A minibinder against a Lidleunavirus tail protein

The surface this binder covers on the Lidleunavirus tail protein is made mostly of two loops and the edge of a helix, with exposed leucines, prolines and tyrosines set among acidic side chains. The binder is a helical protein of 92 residues. All structures and outcomes here come from computation, and real binding may differ.

Target sequence: MAVAEDIQQDIVAWILEHKSNPLFLNELDEEQVYSYGVPRNVNGNKLNKIIILIREIAIQPNLYGSNQAQEEVATAQVQFFYPNESDVSPLTDDDGSPVYYDYYRDIEKPILDYLHEKKGWSRTLGGGHDLAPDTEQIYSTYHIHTSINYL

Starting binder: HPSPAASAAAKRELFRLLEELAEKGENTSAEEMERIFEVYKLSNPSNEELQAFVKSLKASGRYSDDEISFLKRAIYIIAREYKRWQKENGQQ

The two are predicted to dock like this:
Amino acid sequence: MAVAEDIQQDIVAWILEHKSNPLFLNELDEEQVYSYGVPRNVNGNKLNKIIILIREIAIQPNLYGSNQAQEEVATAQVQFFYPNESDVSPLTDDDGSPVYYDYYRDIEKPILDYLHEKKGWSRTLGGGHDLAPDTEQIYSTYHIHTSINYL
Amino acid sequence: HPSPAASAAAKRELFRLLEELAEKGENTSAEEMERIFEVYKLSNPSNEELQAFVKSLKASGRYSDDEISFLKRAIYIIAREYKRWQKENGQQ
Repeated sequence: MAVAEDIQQDIVAWILEHKSNPLFLNELDEEQVYSYGVPRNVNGNKLNKIIILIREIAIQPNLYGSNQAQEEVATAQVQFFYPNESDVSPLTDDDGSPVYYDYYRDIEKPILDYLHEKKGWSRTLGGGHDLAPDTEQIYSTYHIHTSINYL
Repeated sequence: HPSPAASAAAKRELFRLLEELAEKGENTSAEEMERIFEVYKLSNPSNEELQAFVKSLKASGRYSDDEISFLKRAIYIIAREYKRWQKENGQQ
């Protein structure tokens, strides 16, 4: 029951802990982290907020050494949906490339690294960004897994 | 609308605050970032002005590459928040 809610609570804790960082993005809002589904009346584009959605994919037995499962492997999906603002950088790097906020470097990786450190969630699949056709939001999807010990 | 003289005064203050931001780096408080954002709104700096400012700080030799990198990332964040603010409130 609680895998998606546990991940949600961990991400909320990360956001709250980082609000004082001078590079913190106001689009990150602990109230916009959802487990299982996003309410129909929530629109990240109108709110100008990043929507984070967590879903449980599977829980599977893993260890059978004594003819009993001693461990389960939980797999969850974490999705990031970005508001569809125009992104215009005022600055360039030395090679002429625009300086921007990077969805992976500045949001996804720090959060996923935290989940790894908090409960040992390891990435199995993910990255890349695409456009959701019905909301025109850029989004990314990650699958993560961990072992749940029954000790 | 701010007058041209008020906008120019706000730009001088903005660049002073951005240099302090480079000096303080990660020690900059949330209140200081909010102050910078308020002055940014009044100054409405151009991309060319921001780029020239950062290039002048780099050329000065007074700041490490890391300090300049932090400043660039912070300016990007502030500019992005300003664009959002403009959409929500319109420029007056």

At the start, the binder's third and fourth helices meet the target loop around Pro90 and Leu91. The fourth also reaches the other loop, from Pro22 to Glu27, and the target's helical Asp106.

The first design has lysine in place of Arg62 and valine in place of Ile77, and predicted binding is preserved. Position 62, in a binder loop, makes no steady contact either way. Valine, on the fourth helix, keeps isoleucine's contacts with the target's Leu23 and Leu25 and adds Tyr101, so a smaller branched side chain seems adequate. Neither change is kept.

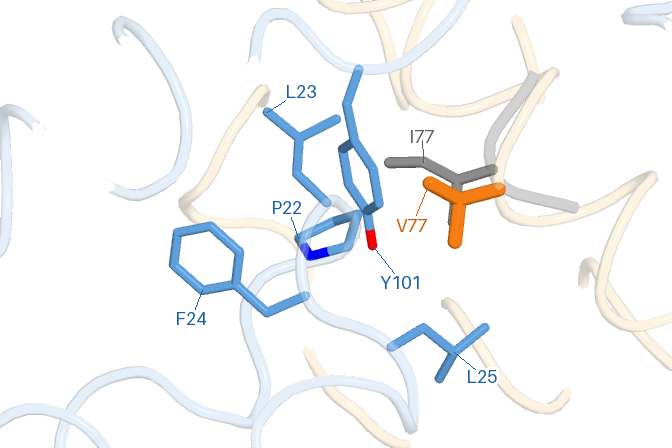
Valine in place of Ile77 near the target's Leu23, Leu25 and Tyr101, with the old side chain gray, the new one orange and target residues blue. The close-ups each come from a single predicted structure, whose polar contacts are dashed; the text goes by what most predictions agree on, which may be fewer bonds.

The variant with tyrosine in place of Arg84 keeps its predicted affinity. Arginine, late in the fourth helix, rests against the target's Asn48. Tyrosine does too, and also lies against and hydrogen bonds to the target's Glu27. The added contact brings no evident advantage, and the starting binder remains the best design so far.

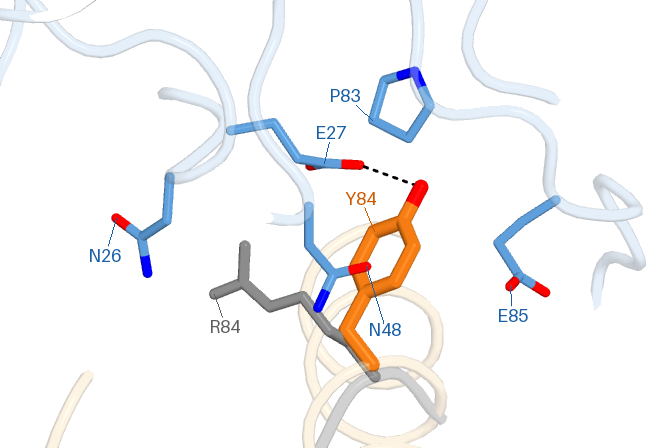
Tyrosine in place of Arg84, with the target's Asn26, Glu27 and Asn48.

Asparagine in place of Glu81, on the same helix, favors binding in the model. Glutamate lies against the target's Asn26, with its negative charge close to that of Glu27. Asparagine is neutral and hydrogen bonds to the target backbone at Pro22 and Phe24, which probably explains the gain. Nearby, the binder's Phe37 picks up the target's Pro22 while its Phe70 lets go of that loop. This becomes the best design so far.

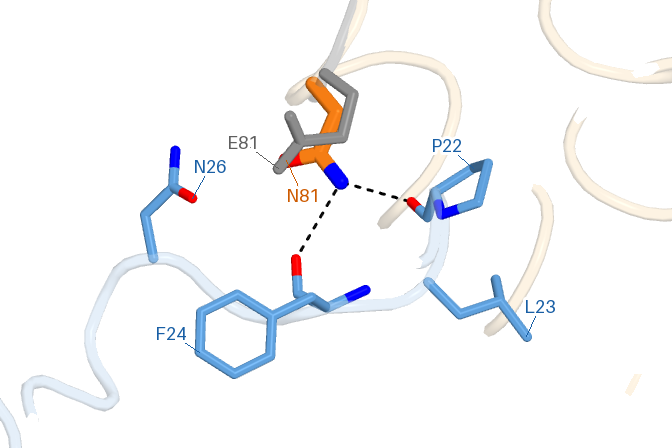
Asparagine in place of Glu81 beside the target's Pro22, Phe24 and Asn26, with the old binder laid onto the new pose.

For lysine in place of Glu34, arginine in place of Asn47 and isoleucine in place of Leu50, the computed verdict is unfavorable. Position 34, on the second helix, touches the target's Pro22 either way. On the third helix, arginine keeps the contact with the target's Pro90 and adds a hydrogen bond to the Ser89 backbone, while isoleucine trades Pro90 for Leu91. These contacts do not explain the loss, and all three changes are dropped.

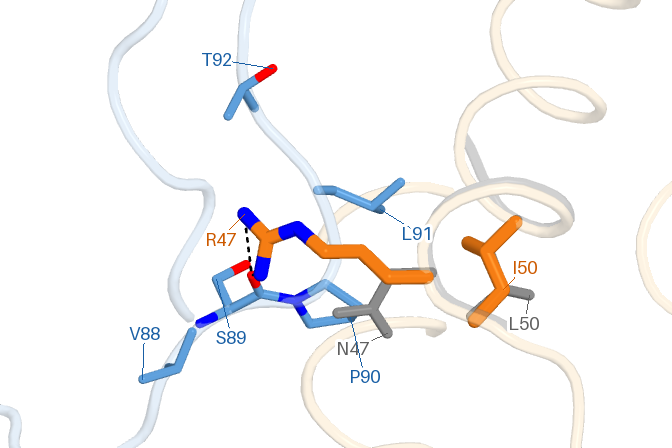
Arginine in place of Asn47 and isoleucine in place of Leu50, by the target's Ser89, Pro90 and Leu91.

With glutamate in place of Ala6 and asparagine in place of Arg80, predicted binding is improved. Position 6, on the first helix, has no steady target contact. Arg80, on the fourth, forms salt bridges with the target's Glu27 and Asp87, whereas asparagine merely sits against Asp87. Exposed salt bridges can be worth little once the cost of shedding water and fixing a long side chain is paid, but the gain cannot be assigned to either change alone. Both go into the best design so far.

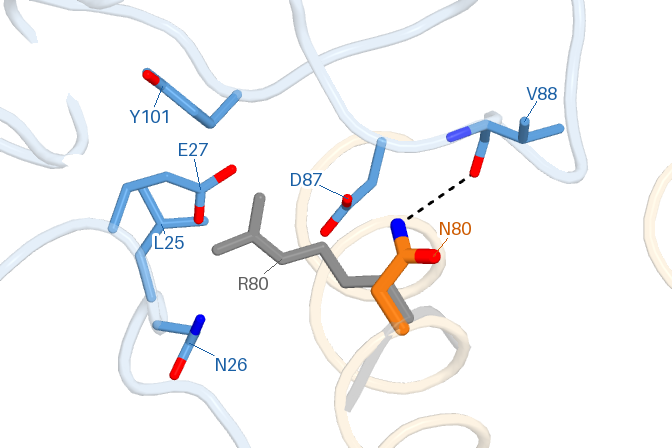
Asparagine in place of Arg80, with the target's Glu27 and Asp87.

The next design has leucine in place of Phe37, threonine in place of Ser69 and histidine in place of Asn81, and modelled binding is greatly diminished. Leucine, on the second helix, loses phenylalanine's contact with the target's Pro22. Threonine, on the fourth, loses serine's glancing contact with the target's Arg105. Histidine keeps the backbone hydrogen bonds and touches Pro22, so those bonds alone are no guarantee. Losing the aromatic ring against proline may matter, though no single change is isolated. None is kept.

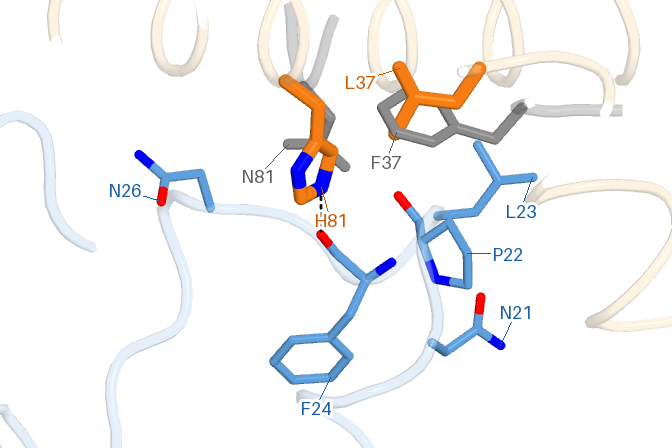
Histidine in place of Asn81 and leucine in place of Phe37, near the target's Pro22, Leu23 and Phe24.

The variant with glutamate in place of both Ala8 and Asp66 is expected to keep its affinity. Position 8, on the first helix, makes no steady contact. On the fourth helix, Asp66 only grazes the target's Arg105, and the longer glutamate reaches it to form a salt bridge. That peripheral pairing seems to add little, and the design is set aside.

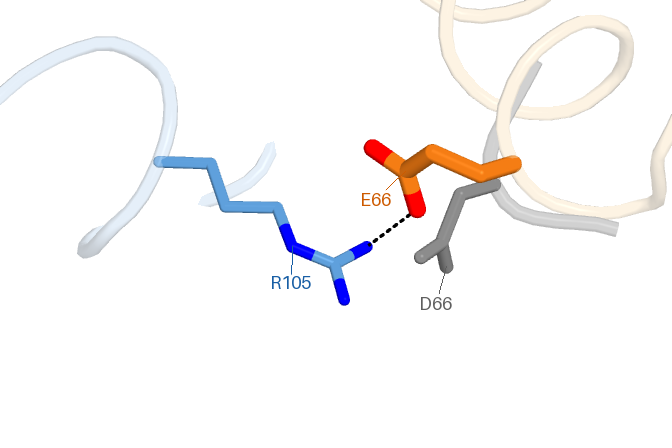
Glutamate in place of Asp66, with the target's Arg105.

Lysine in place of Glu26, together with glutamate in place of Asp66, has a neutral influence on predicted binding. Position 26, in a binder loop, has no steady contact before or after. This time Glu66 has none either, which suggests that its salt bridge is unreliable. The best design so far is unchanged.

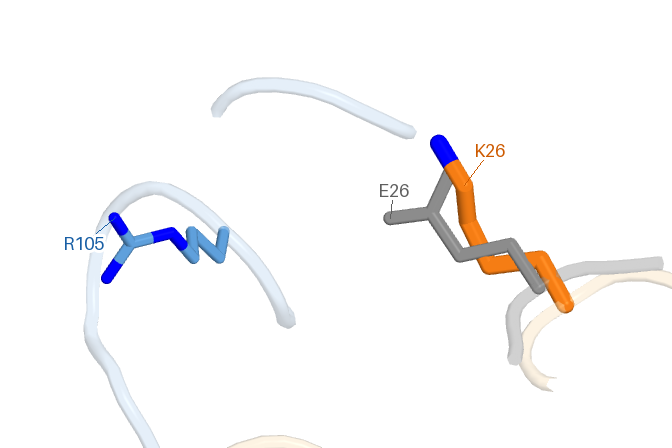
Lysine in place of Glu26, with the target's Arg105.

For lysine in place of Glu26, asparagine in place of Lys55 and glutamate in place of Asp66, the computed call is favorable. Only Asn55, on the third helix, distinguishes this from the previous design, so it appears to make the difference, at least in this company. None of the new side chains holds the target steadily, leaving the gain unexplained by contacts. All three are carried forward.

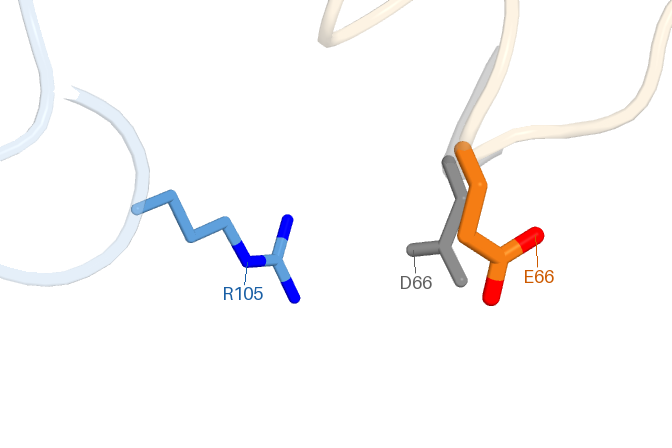
Glutamate in place of Asp66, shown with the target's Arg105.

With glutamate in place of Ala8 on its own, predicted binding is unchanged. Neither side chain engages the target from this spot on the first helix, and alanine stays.

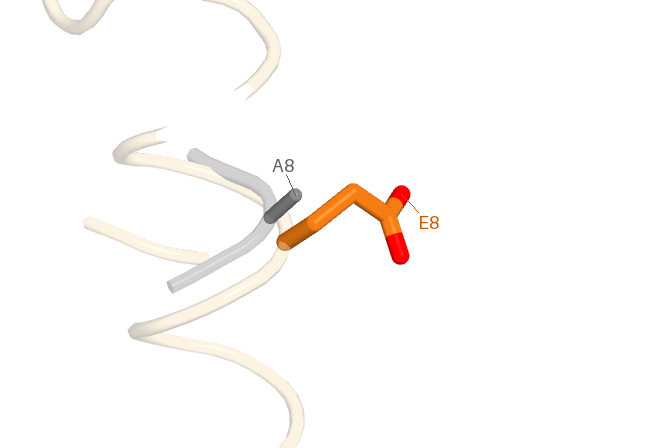
Glutamate in place of Ala8, with no target residue close enough to draw.

Another design has arginine in place of Asn80, phenylalanine in place of Asn81 and leucine in place of Lys83, and predicted binding falls sharply. Arginine regains its salt bridge with the target's Glu27, and position 83 only brushes the target's Val88 either way. Phenylalanine lies against the target's Leu25, Asn26 and Glu27, but its ring cannot make asparagine's hydrogen bonds to the backbone. The binder's Phe37 also loses the target's Pro22. Weaker anchoring of this loop is a plausible cause, and the changes are discarded.

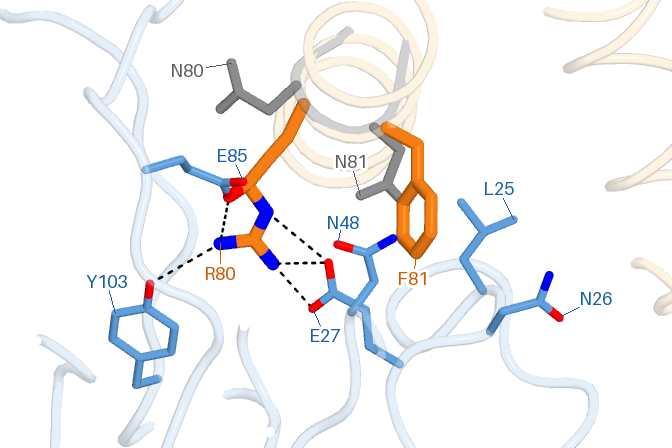
Phenylalanine in place of Asn81 and arginine in place of Asn80 near the target's Leu25, Asn26 and Glu27, with the old binder laid onto the new pose.

The variant with asparagine in place of Ser69 and tyrosine in place of Ile77 loses much of its predicted affinity. The model cannot place this binder with confidence, so its contacts are unknown. The site against the target's Leu23 and Leu25 accepts isoleucine or valine and may be too tight for tyrosine, although Asn69 could also be responsible. Neither change is kept.

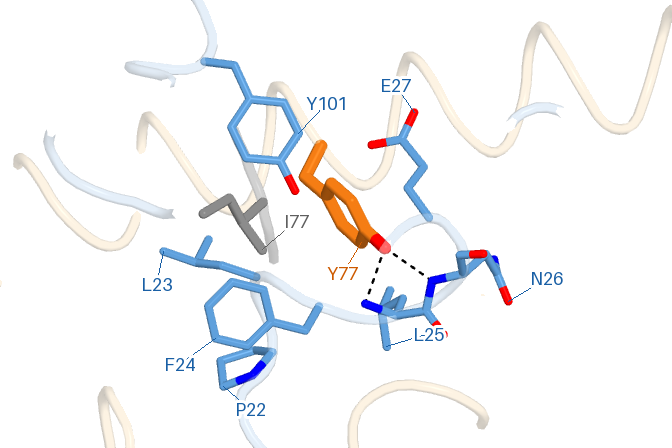
Tyrosine in place of Ile77, with the target's Leu23, Leu25 and Tyr101.

Glycine in place of His1 and aspartate in place of Asn27 have a neutral effect on modelled binding. Both lie in binder loops with no steady target contact before or after, and neither is adopted.

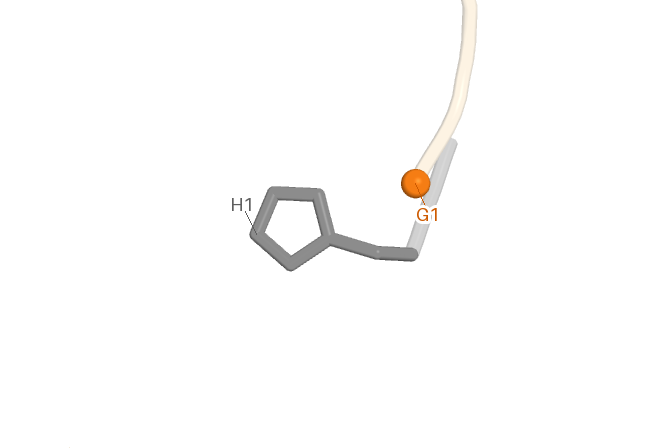
Glycine in place of His1, with no target residue near enough to draw.

For arginine in place of Glu23, the prediction is neutral. This reverses a charge on the binder's first helix, but neither side chain engages the target, and glutamate stays.

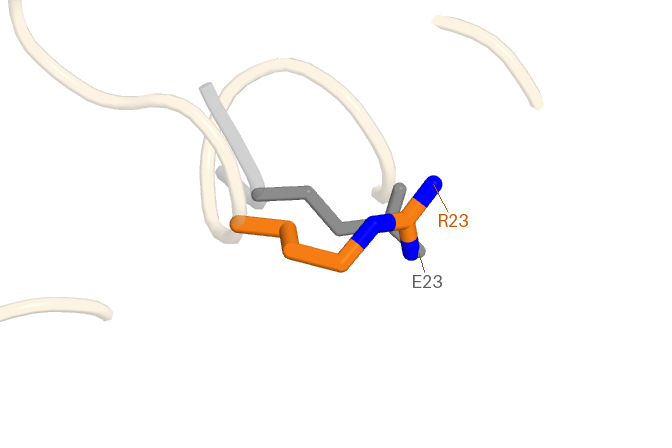
Arginine in place of Glu23, with no target residue within drawing range.

With glycine in place of Ser69 and lysine in place of Ala79, predicted binding is severely impaired. Alanine, on the fourth helix, fits against the target's Pro90, which lysine scarcely touches, and the binder's Asn80 and Arg84 both lose the target's Asp87. A long, charged side chain may suit that close approach poorly. Glycine, however, loses the light contact with the target's Arg105 and can destabilize a helix, so either could contribute. Both are dropped.

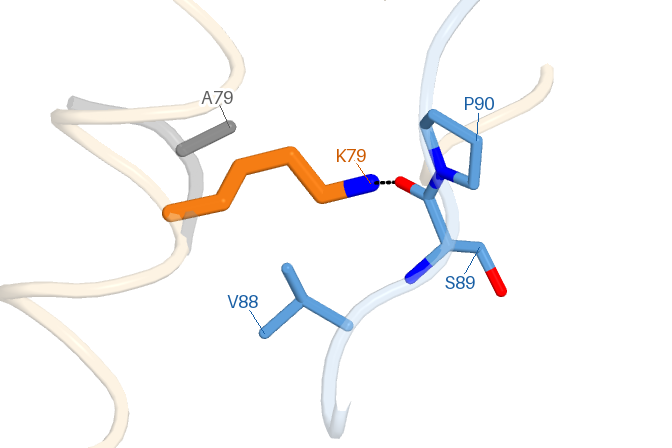
Lysine in place of Ala79, by the target's Val88, Ser89 and Pro90.

The best design overall is the ninth, which carries Glu6, Lys26, Asn55, Glu66, Asn80 and Asn81. It is predicted to bind far better than the starting binder, with a confidently modelled interface.

Final binder: HPSPAESAAAKRELFRLLEELAEKGKNTSAEEMERIFEVYKLSNPSNEELQAFVNSLKASGRYSDEEISFLKRAIYIIANNYKRWQKENGQQ

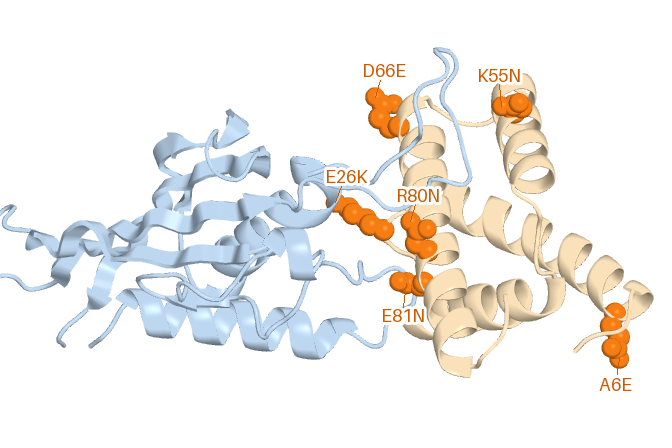
The final complex, with the target pale blue, the binder pale orange and the side chains that differ from the start as orange spheres.

The predictions favor a binder that covers both target loops with nonpolar side chains. The binder's Val54 and Ile75 meet Leu91, and its small Ala79 meets Pro90. Its Phe37 covers Pro22, and Met33, Ile77 and Ile78 gather around Leu23, with valine also tolerated at 77. Between the loops, the binder's Tyr76 lies against the target's Tyr100 and Tyr101. Around this core, the binder's Lys58, Lys72, Arg73 and Arg84 pair with the target's Asp94, Asp93, Asp106 and Asp87 respectively, though extra salt bridges bring no dependable gain.

The clearest preference is for asparagine at binder position 81, a small neutral side chain that hydrogen bonds to the target backbone. Asparagine is also favored at 80 and 55, on less direct evidence. The predictions argue against an acid at 81 and, more tentatively, against rings at 77 or 81, lysine at 79 and loss of the ring at 37. Ser69 is best left alone, since every design that replaces it fares far worse in the model, although always alongside other changes.